Biochemist: The target is a glyoxalase-like domain-containing protein from Actinomycetes: MSEDQTRPVPADESRVRIGGVVIDANDLDLLTGFWSALLGRPVTRREPEWVSLGPDLALQLVPERRTVKNRIHLDLVADDLERASARAARLGASPVGPLHEDLWQVWQDPEGNEFCLCRS

The starting nanobody, numbered sequentially along its chain, is: QVQLAETGGGLVQPGGARTLSCAASESINKFLPMGWYRQAPGKPRELVAEISIGDNTNYGDSLKGRFTISRDNAANTVNLQMNNLAPEDTALYYCNAFRFADDELKDYWGQGTQVTVSS

Predicted complex (target, then binder):
């Protein structure tokens, strides 16, 4: 007979939650324009090195260019993948690799940050 | 203030060719897409061609294969090569550029250049 005892977990009075995602940008206004237009989100806060696009997404000015594959990326759900893909391309994104299983495809924004466009 | 200047318009015979050029007062690499629209008398303005910062192109439905858009970074222009022109191509051709400025998305337009295809 196996005994599955989960050790007691102490009450935790402090929790963490995901507050948002920050996209690093070399040209803050260029990349803000791309993400603002793609997502239909206006600027909600502006600082010299920071732009917020709502409560959970922001862009941050950084000097470092992307040199390796991102290990975290956004999954974006589109109600019409073909039209969303055409729009992303018109805004300056580029596809990376094939459309997987007719459901999702990896893209890069104008500065090479990776994201996925996914069928809903 | 962003300024867009169109050149290359004029009178052309049917079957002829023209290259329109759009010069920008700032680097063309500061805009997301740039492109060409046209408006014939009594008709709405319509997309002719656009090219994104990523070099993806998009053409109006009625223009397949006759028009080509390109970027010339050395000249800082966006160019429209128009071939096999017909009277229905007669229109005022406008350069457009789209970007984020002053915390909002903005379109910029040139004054337009007239292309007239005569018989």
């Amino acid at each position: 007979m196996s005994e599955d005892q989960t050790r007691p977990v102490p009450a935790d009075e402090s929790r963490v939650r995901i507050g948002g995602v920050v996209i690093d940008a070399n040209d803050l206004d260029l990349l803000t324009g791309f993400w603002s237009a793609l997502l239909g989100r206006p600027v909600t806060r502006r600082e010299p090195e920071w732009v917020s696009l709502g409560p959970d997404l922001a862009l941050q000015l950084v000097p470092e260019r992307r040199t390796v594959k991102n290990r975290i990326h956004l999954d974006l759900v589109a109600d019409d993948l073909e039209r969303a893909s055409a729009r992303a391309a018109r805004l300056g994104a580029s596809p990376v690799g094939p459309l997987h299983e007719d459901l999702w495809q990896v893209w890069q924004d104008p500065e090479g940050n990776e994201f996925c466009l996914c069928r809903s | 203030q962003v300024q867009l200047a169109e050149t290359g318009g004029g009178l052309v015979q049917p079957g002829g060719a023209r290259t329109l050029s759009c010069a920008a007062s700032e680097s063309i690499n500061k805009f997301l897409p740039m492109g060409w629209y046209r408006q014939a008398p009594g008709k709405p303005r319509e997309l002719v061609a656009e090219i994104s910062i990523g070099d993806n192109t998009n053409y109006g439905d009625s223009l397949k294969g006759r028009f080509t858009i390109s970027r010339d970074n050395a000249a800082n222009t966006v160019n429209l090569q128009m071939n096999n022109l017909a009277p229905e191509d007669t229109a005022l051709y406008y350069c457009n550029a789209f970007r984020f400025a002053d915390d909002e998305l903005k379109d910029y337009w040139g004054q337009g250049t007239q292309v007239t295809v005569s018989s």

Structural biologist: Every structure and binding outcome here is a computed prediction, not an assay measurement.

Biochemist: Would ordering arginine in place of the binder's Lys106, in CDR3, give me a better binder?

Structural biologist: No, an equivalent one is predicted. Neither positive side chain makes steady contact with the target. The starting sequence stays as the template, our best design so far.

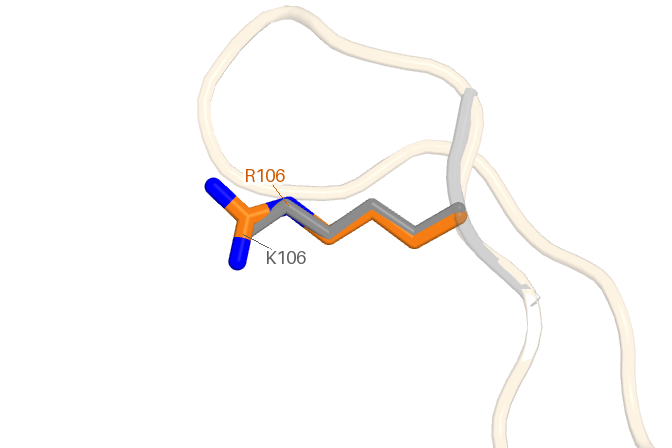
Arginine in place of Lys106, with no target residue near enough to draw; close-ups show old side chains gray, new ones orange and target residues blue. Dashes in these pictures mark polar contacts in a single prediction; the text counts only contacts that most of the models share.

Biochemist: Briefly, tyrosine in place of Ile53, in CDR2, and binding?

Structural biologist: It greatly impairs predicted binding. Isoleucine rests against the target's Pro110, while the variant cannot be placed reliably. A large ring with a hydroxyl may not fit this nonpolar contact.

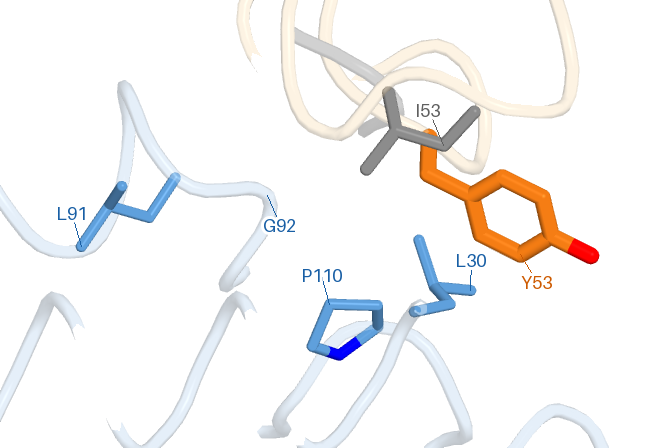
Tyrosine in place of Ile53, with target Leu30, Leu91, Gly92 and Pro110.

Biochemist: Do glycine in place of Pro33, in CDR1, and leucine in place of Ile53 together strengthen the hold?

Structural biologist: No, predicted binding stays roughly where it was, so the template stands. Proline only grazes the target's Arg90, and glycine makes no lasting contact. Residue 53 shifts from the target's Pro110 to its Leu30, keeping a nonpolar partner. Gains and losses elsewhere may cancel.

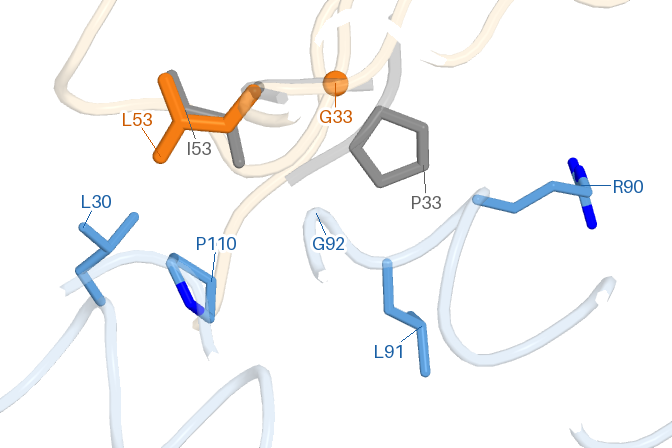
Leucine in place of Ile53 and glycine in place of Pro33, with target Leu30, Arg90 and Pro110.

Biochemist: Does the variant with histidine in place of Phe100, in CDR3, hold on more tightly?

Structural biologist: Seemingly not; its predicted grip loosens sharply. Phenylalanine covers the target's Asp29, Thr32, Gly33 and Val43, whereas histidine leaves the binding position uncertain. Its polar ring probably suits that patch poorly.

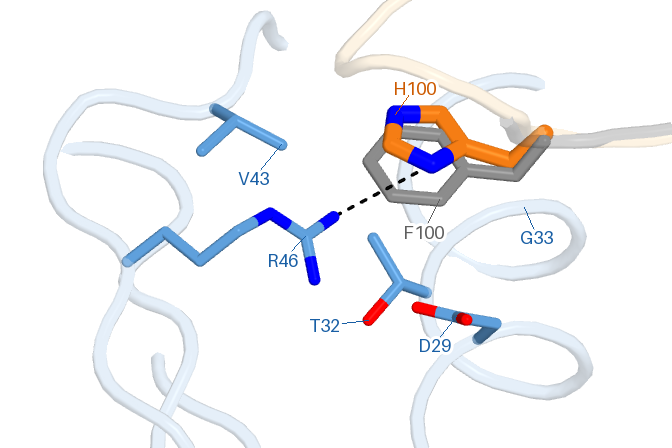
Histidine in place of Phe100, with target Asp29, Thr32, Gly33 and Val43.

Biochemist: Is methionine in place of Ile53 favourable or unfavourable?

Structural biologist: Unfavourable, by prediction. No dependable arrangement emerges to replace isoleucine's contact with the target's Pro110. Methionine is also hydrophobic but longer and more flexible, so compact shape may matter here.

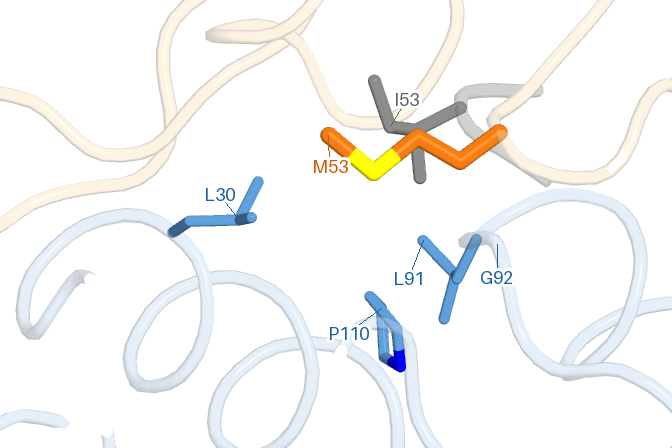
Methionine in place of Ile53, with target Leu30, Leu91, Gly92 and Pro110.

Biochemist: Would isoleucine in place of Leu105, in CDR3, give me a better binder?

Structural biologist: No, a computed equivalent, and the template is unchanged. Leucine lies against Gly33 and Ala37 on a target helix, while isoleucine only brushes Gly33. The contacts thin overall, so they don't explain the tie.

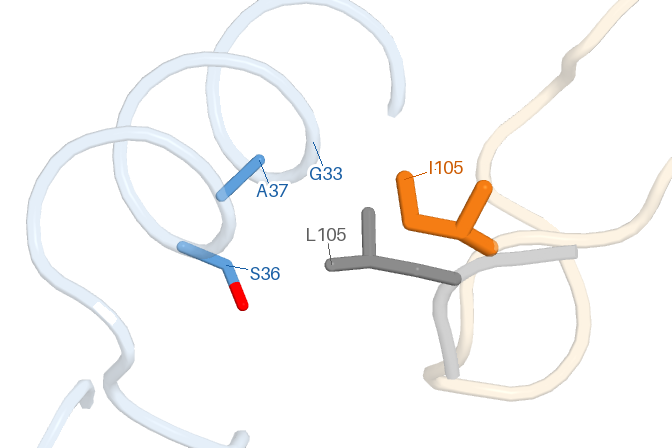
Isoleucine in place of Leu105, with target Gly33, Ser36 and Ala37.

Biochemist: What do isoleucine in place of Asn29, in CDR1, and phenylalanine in place of Leu105 do to binding?

Structural biologist: They severely impair it in the prediction. In the template, Asn29 skims the target's Leu30 and Leu105 meets the helix; the variant has no trustworthy placement. Phenylalanine might crowd the helix, but either mutation could be responsible.

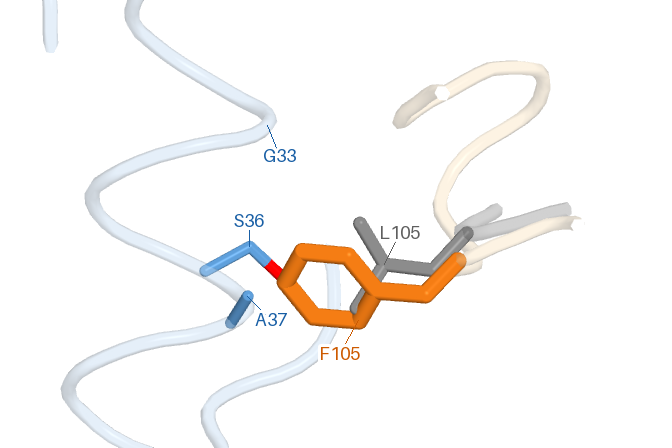
Phenylalanine in place of Leu105, laid onto the template's pose, with target Gly33, Ser36 and Ala37.

Biochemist: Do histidine in place of Pro33 and threonine in place of Ser52, in CDR2, strengthen the hold?

Structural biologist: Yes, they strengthen predicted binding, and this becomes the template. Histidine, like proline, only grazes the target's Arg90. Threonine stays against Arg90 but loses serine's hydrogen bond to the target's Ala89 backbone. The binder's Asp103 gains the target's Val43, while several other contacts fade. That doesn't explain the improvement, and neither mutation can take sole credit.

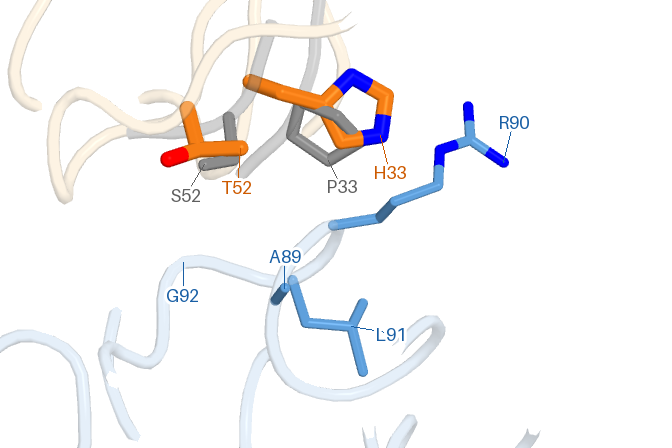
Threonine in place of Ser52 and histidine in place of Pro33, with target Ala89, Arg90, Leu91 and Gly92.

Biochemist: Does the variant with serine in place of Gly54, in CDR2, hold on more tightly?

Structural biologist: Seemingly yes, by prediction, so it is the new template. Glycine hardly reaches the target's Gly92 and Ser94. Serine nestles against Gly92 and hydrogen-bonds to its backbone, suggesting that a small polar side chain suits this loop.

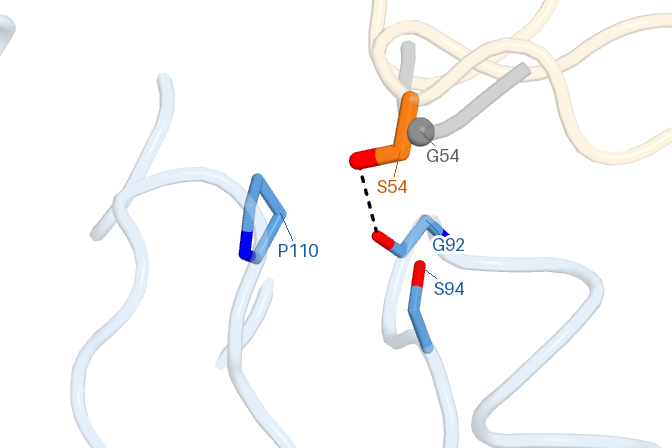
Serine in place of Gly54, with target Gly92, Ser94 and Pro110.

Biochemist: Are asparagine in place of Ser54 and isoleucine in place of Phe100 favourable together?

Structural biologist: Strongly unfavourable, as modelled. The pair alters both the hydrogen bond to the target's Gly92 and the cover over its Thr32, Gly33 and Val43, and no convincing complex results. Asparagine may be too long, or isoleucine branched too near the backbone; this step can't separate them.

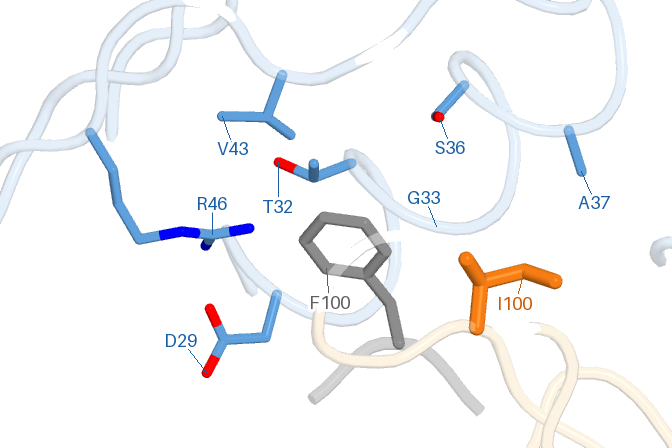
Isoleucine in place of Phe100, with target Asp29, Thr32, Gly33 and Val43.

Biochemist: Would threonine in place of Leu32, in CDR1, plus leucine in place of Ile53 give me a better binder?

Structural biologist: No, a far worse one is expected. Leu32 normally sits against the target's Leu30, Gly33 and Phe34, and Ile53 against its Pro110; the variant's position is unresolved. Leucine at 53 was tolerated in another pairing, so I suspect the smaller, more polar threonine, without proof.

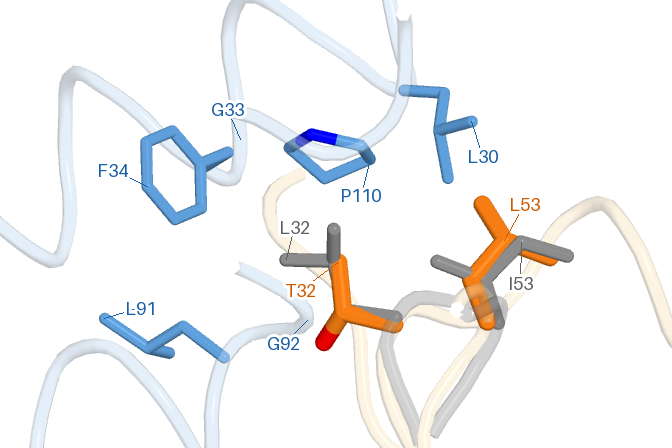
Threonine in place of Leu32 and leucine in place of Ile53, laid onto the template's pose, with target Leu30, Gly33, Phe34 and Pro110.

Biochemist: Briefly, tyrosine in place of Leu32 with glutamine in place of Asp103, in CDR3?

Structural biologist: They greatly impair computed binding. Tyrosine keeps leucine's partners, adds the target's Leu91 and hydrogen-bonds to the backbone of its Leu30 and Phe34. But glutamine gives up aspartate's salt bridge to the target's Arg46 and scarcely meets Val43, while the binder's Thr52 and Ile53 lose their former partners. Either mutation could be costly, despite the new contacts.

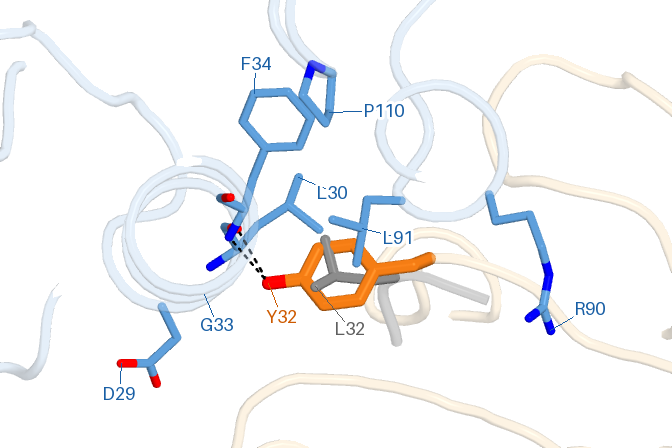
Tyrosine in place of Leu32, with target Leu30, Gly33, Phe34 and Leu91.

Biochemist: Do tyrosine in place of Phe100 and asparagine in place of Leu105 strengthen the hold?

Structural biologist: No, predicted binding gets weaker. Tyrosine keeps the target's Thr32, Gly33 and Val43 but loses Asp29, and asparagine only skims Gly33 and Ala37. The salt bridges from binder Lys30 to target Asp27 and from binder Asp103 to target Arg46 also vanish. Added polarity at either position may unsettle the fit.

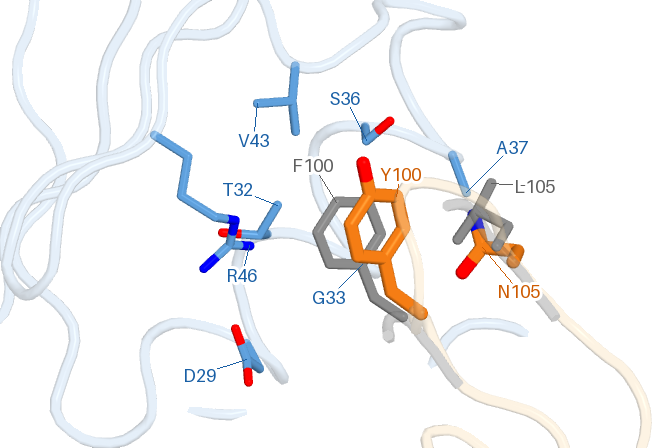
Tyrosine in place of Phe100 and asparagine in place of Leu105, with target Thr32, Gly33, Ala37 and Val43.

Biochemist: Does the variant with alanine in place of Asp103 and arginine in place of Lys106 hold on more tightly?

Structural biologist: Seemingly not; its modelled grip loosens. Alanine loses the target's Val43 and cannot form the salt bridge to Arg46. Arginine at 106 still finds no steady partner and was neutral alone, so the missing aspartate is the likelier cause.

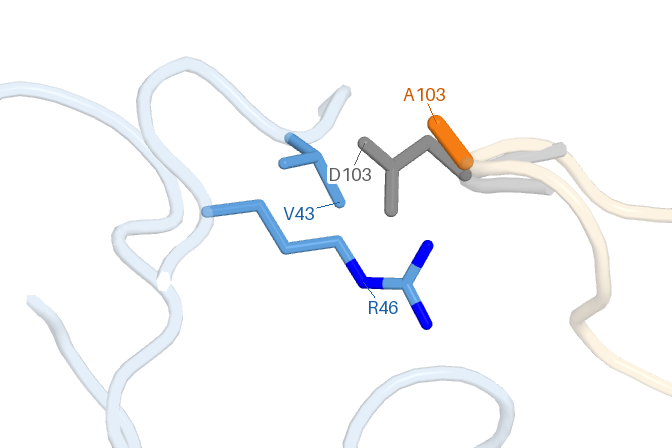
Alanine in place of Asp103, with target Val43 and Arg46.

Biochemist: Is valine in place of Leu105 favourable or unfavourable?

Structural biologist: Unfavourable in the prediction. Valine loses the target's Gly33 and only brushes Ala37, with mixed changes elsewhere. It is probably too short, since isoleucine, one carbon larger, was tolerated in the earlier template.

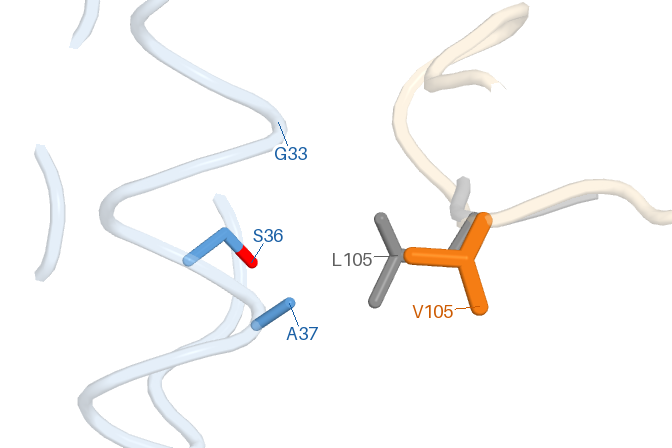
Valine in place of Leu105, with target Gly33, Ser36 and Ala37.

Biochemist: Would tyrosine in place of Phe31, in CDR1, give me a better binder?

Structural biologist: No, an equivalent one is predicted, and the template stays. Both rings make only glancing contact with the target's Leu30, so the hydroxyl apparently has little to do.

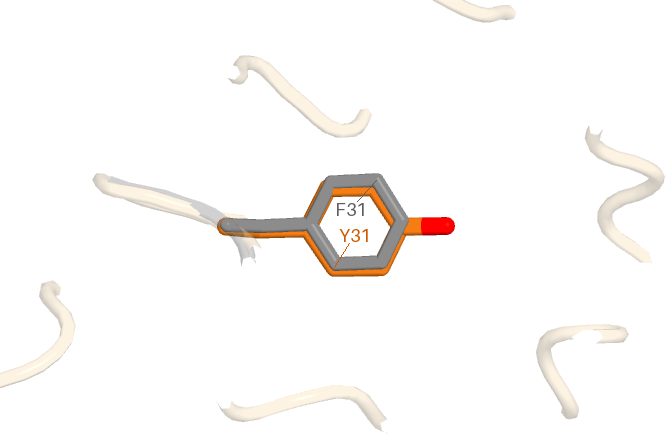
Tyrosine in place of Phe31, with no target residue near enough to draw.

Biochemist: Briefly, leucine in place of Phe100 and binding?

Structural biologist: It improves predicted binding and becomes the template. Leucine keeps the target's Thr32, Gly33 and Val43 while releasing Asp29. The binder's Asn58 and Phe98 regain the target's Arg90 and Ala37, respectively. A smaller side chain that stays nonpolar may let the binder settle better, though shape could matter too, given the poor variant containing isoleucine.

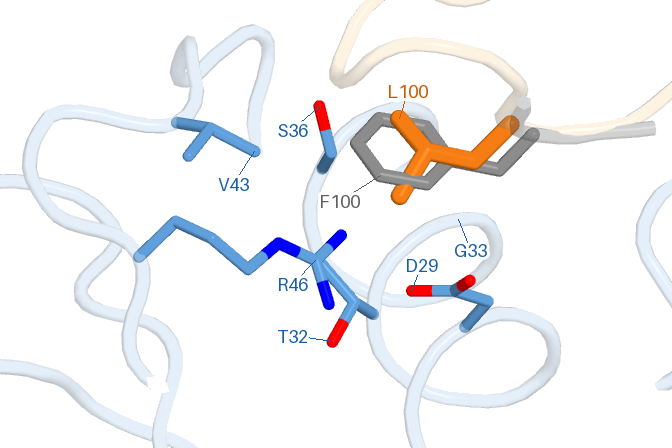
Leucine in place of Phe100, with target Asp29, Thr32, Gly33 and Val43.

Biochemist: Does glutamine in place of Asp103, by itself, strengthen the hold?

Structural biologist: No, predicted binding gets much weaker. Glutamine still lies against the target's Val43 and Arg46, and removes a like charge near its Asp29, but the salt bridge is gone. Pairing with Arg46 appears to outweigh that repulsion.

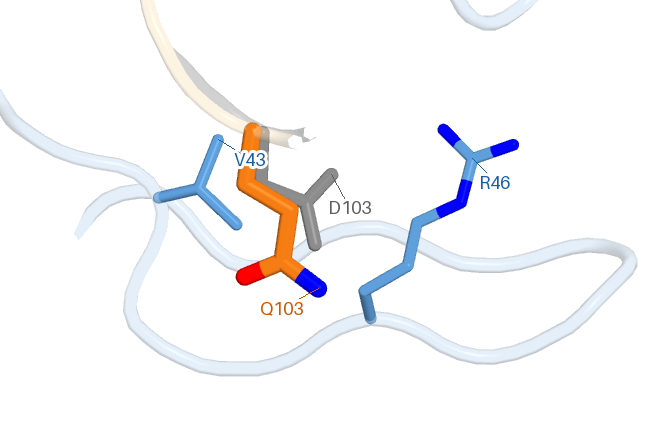
Glutamine in place of Asp103, with target Val43 and Arg46.

Biochemist: Which design is best overall?

Structural biologist: The one carrying His33, Thr52, Ser54 and Leu100, predicted to bind far better than the start, with a confidently modelled interface: QVQLAETGGGLVQPGGARTLSCAASESINKFLHMGWYRQAPGKPRELVAEITISDNTNYGDSLKGRFTISRDNAANTVNLQMNNLAPEDTALYYCNAFRLADDELKDYWGQGTQVTVSS

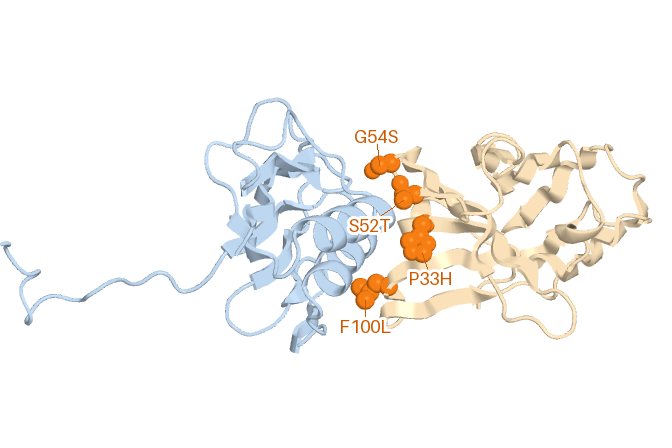
The final complex, target pale blue and binder pale orange, with side chains that differ from the start as orange spheres.

Biochemist: What does this target want from a binder?

Structural biologist: The predictions favour nonpolar side chains around the target helix bearing Leu30, Gly33, Phe34 and Ala37, supplied by the binder's Leu32, Phe98, Leu100 and Leu105. Leucine does best at 100, and isoleucine is tolerated at 105. Compact Ile53 suits the target's Pro110.

Along the target's backbone, they favour small polar partners: binder Ser54 bonds to Gly92, and binder Asn56 to Ala89 and Ala93. Thr52 and His33 help as a pair. Opposite charges complete the interface, above all binder Asp103 with target Arg46. Binder Lys30 and Glu50 also pair with target Asp27 and Arg90, though neither was varied.

The predictions argue against removing the charge at 103, tyrosine or methionine at 53, histidine at 100 and valine at 105. Conservative mutations at the binder's peripheral positions 31 and 106 make little difference.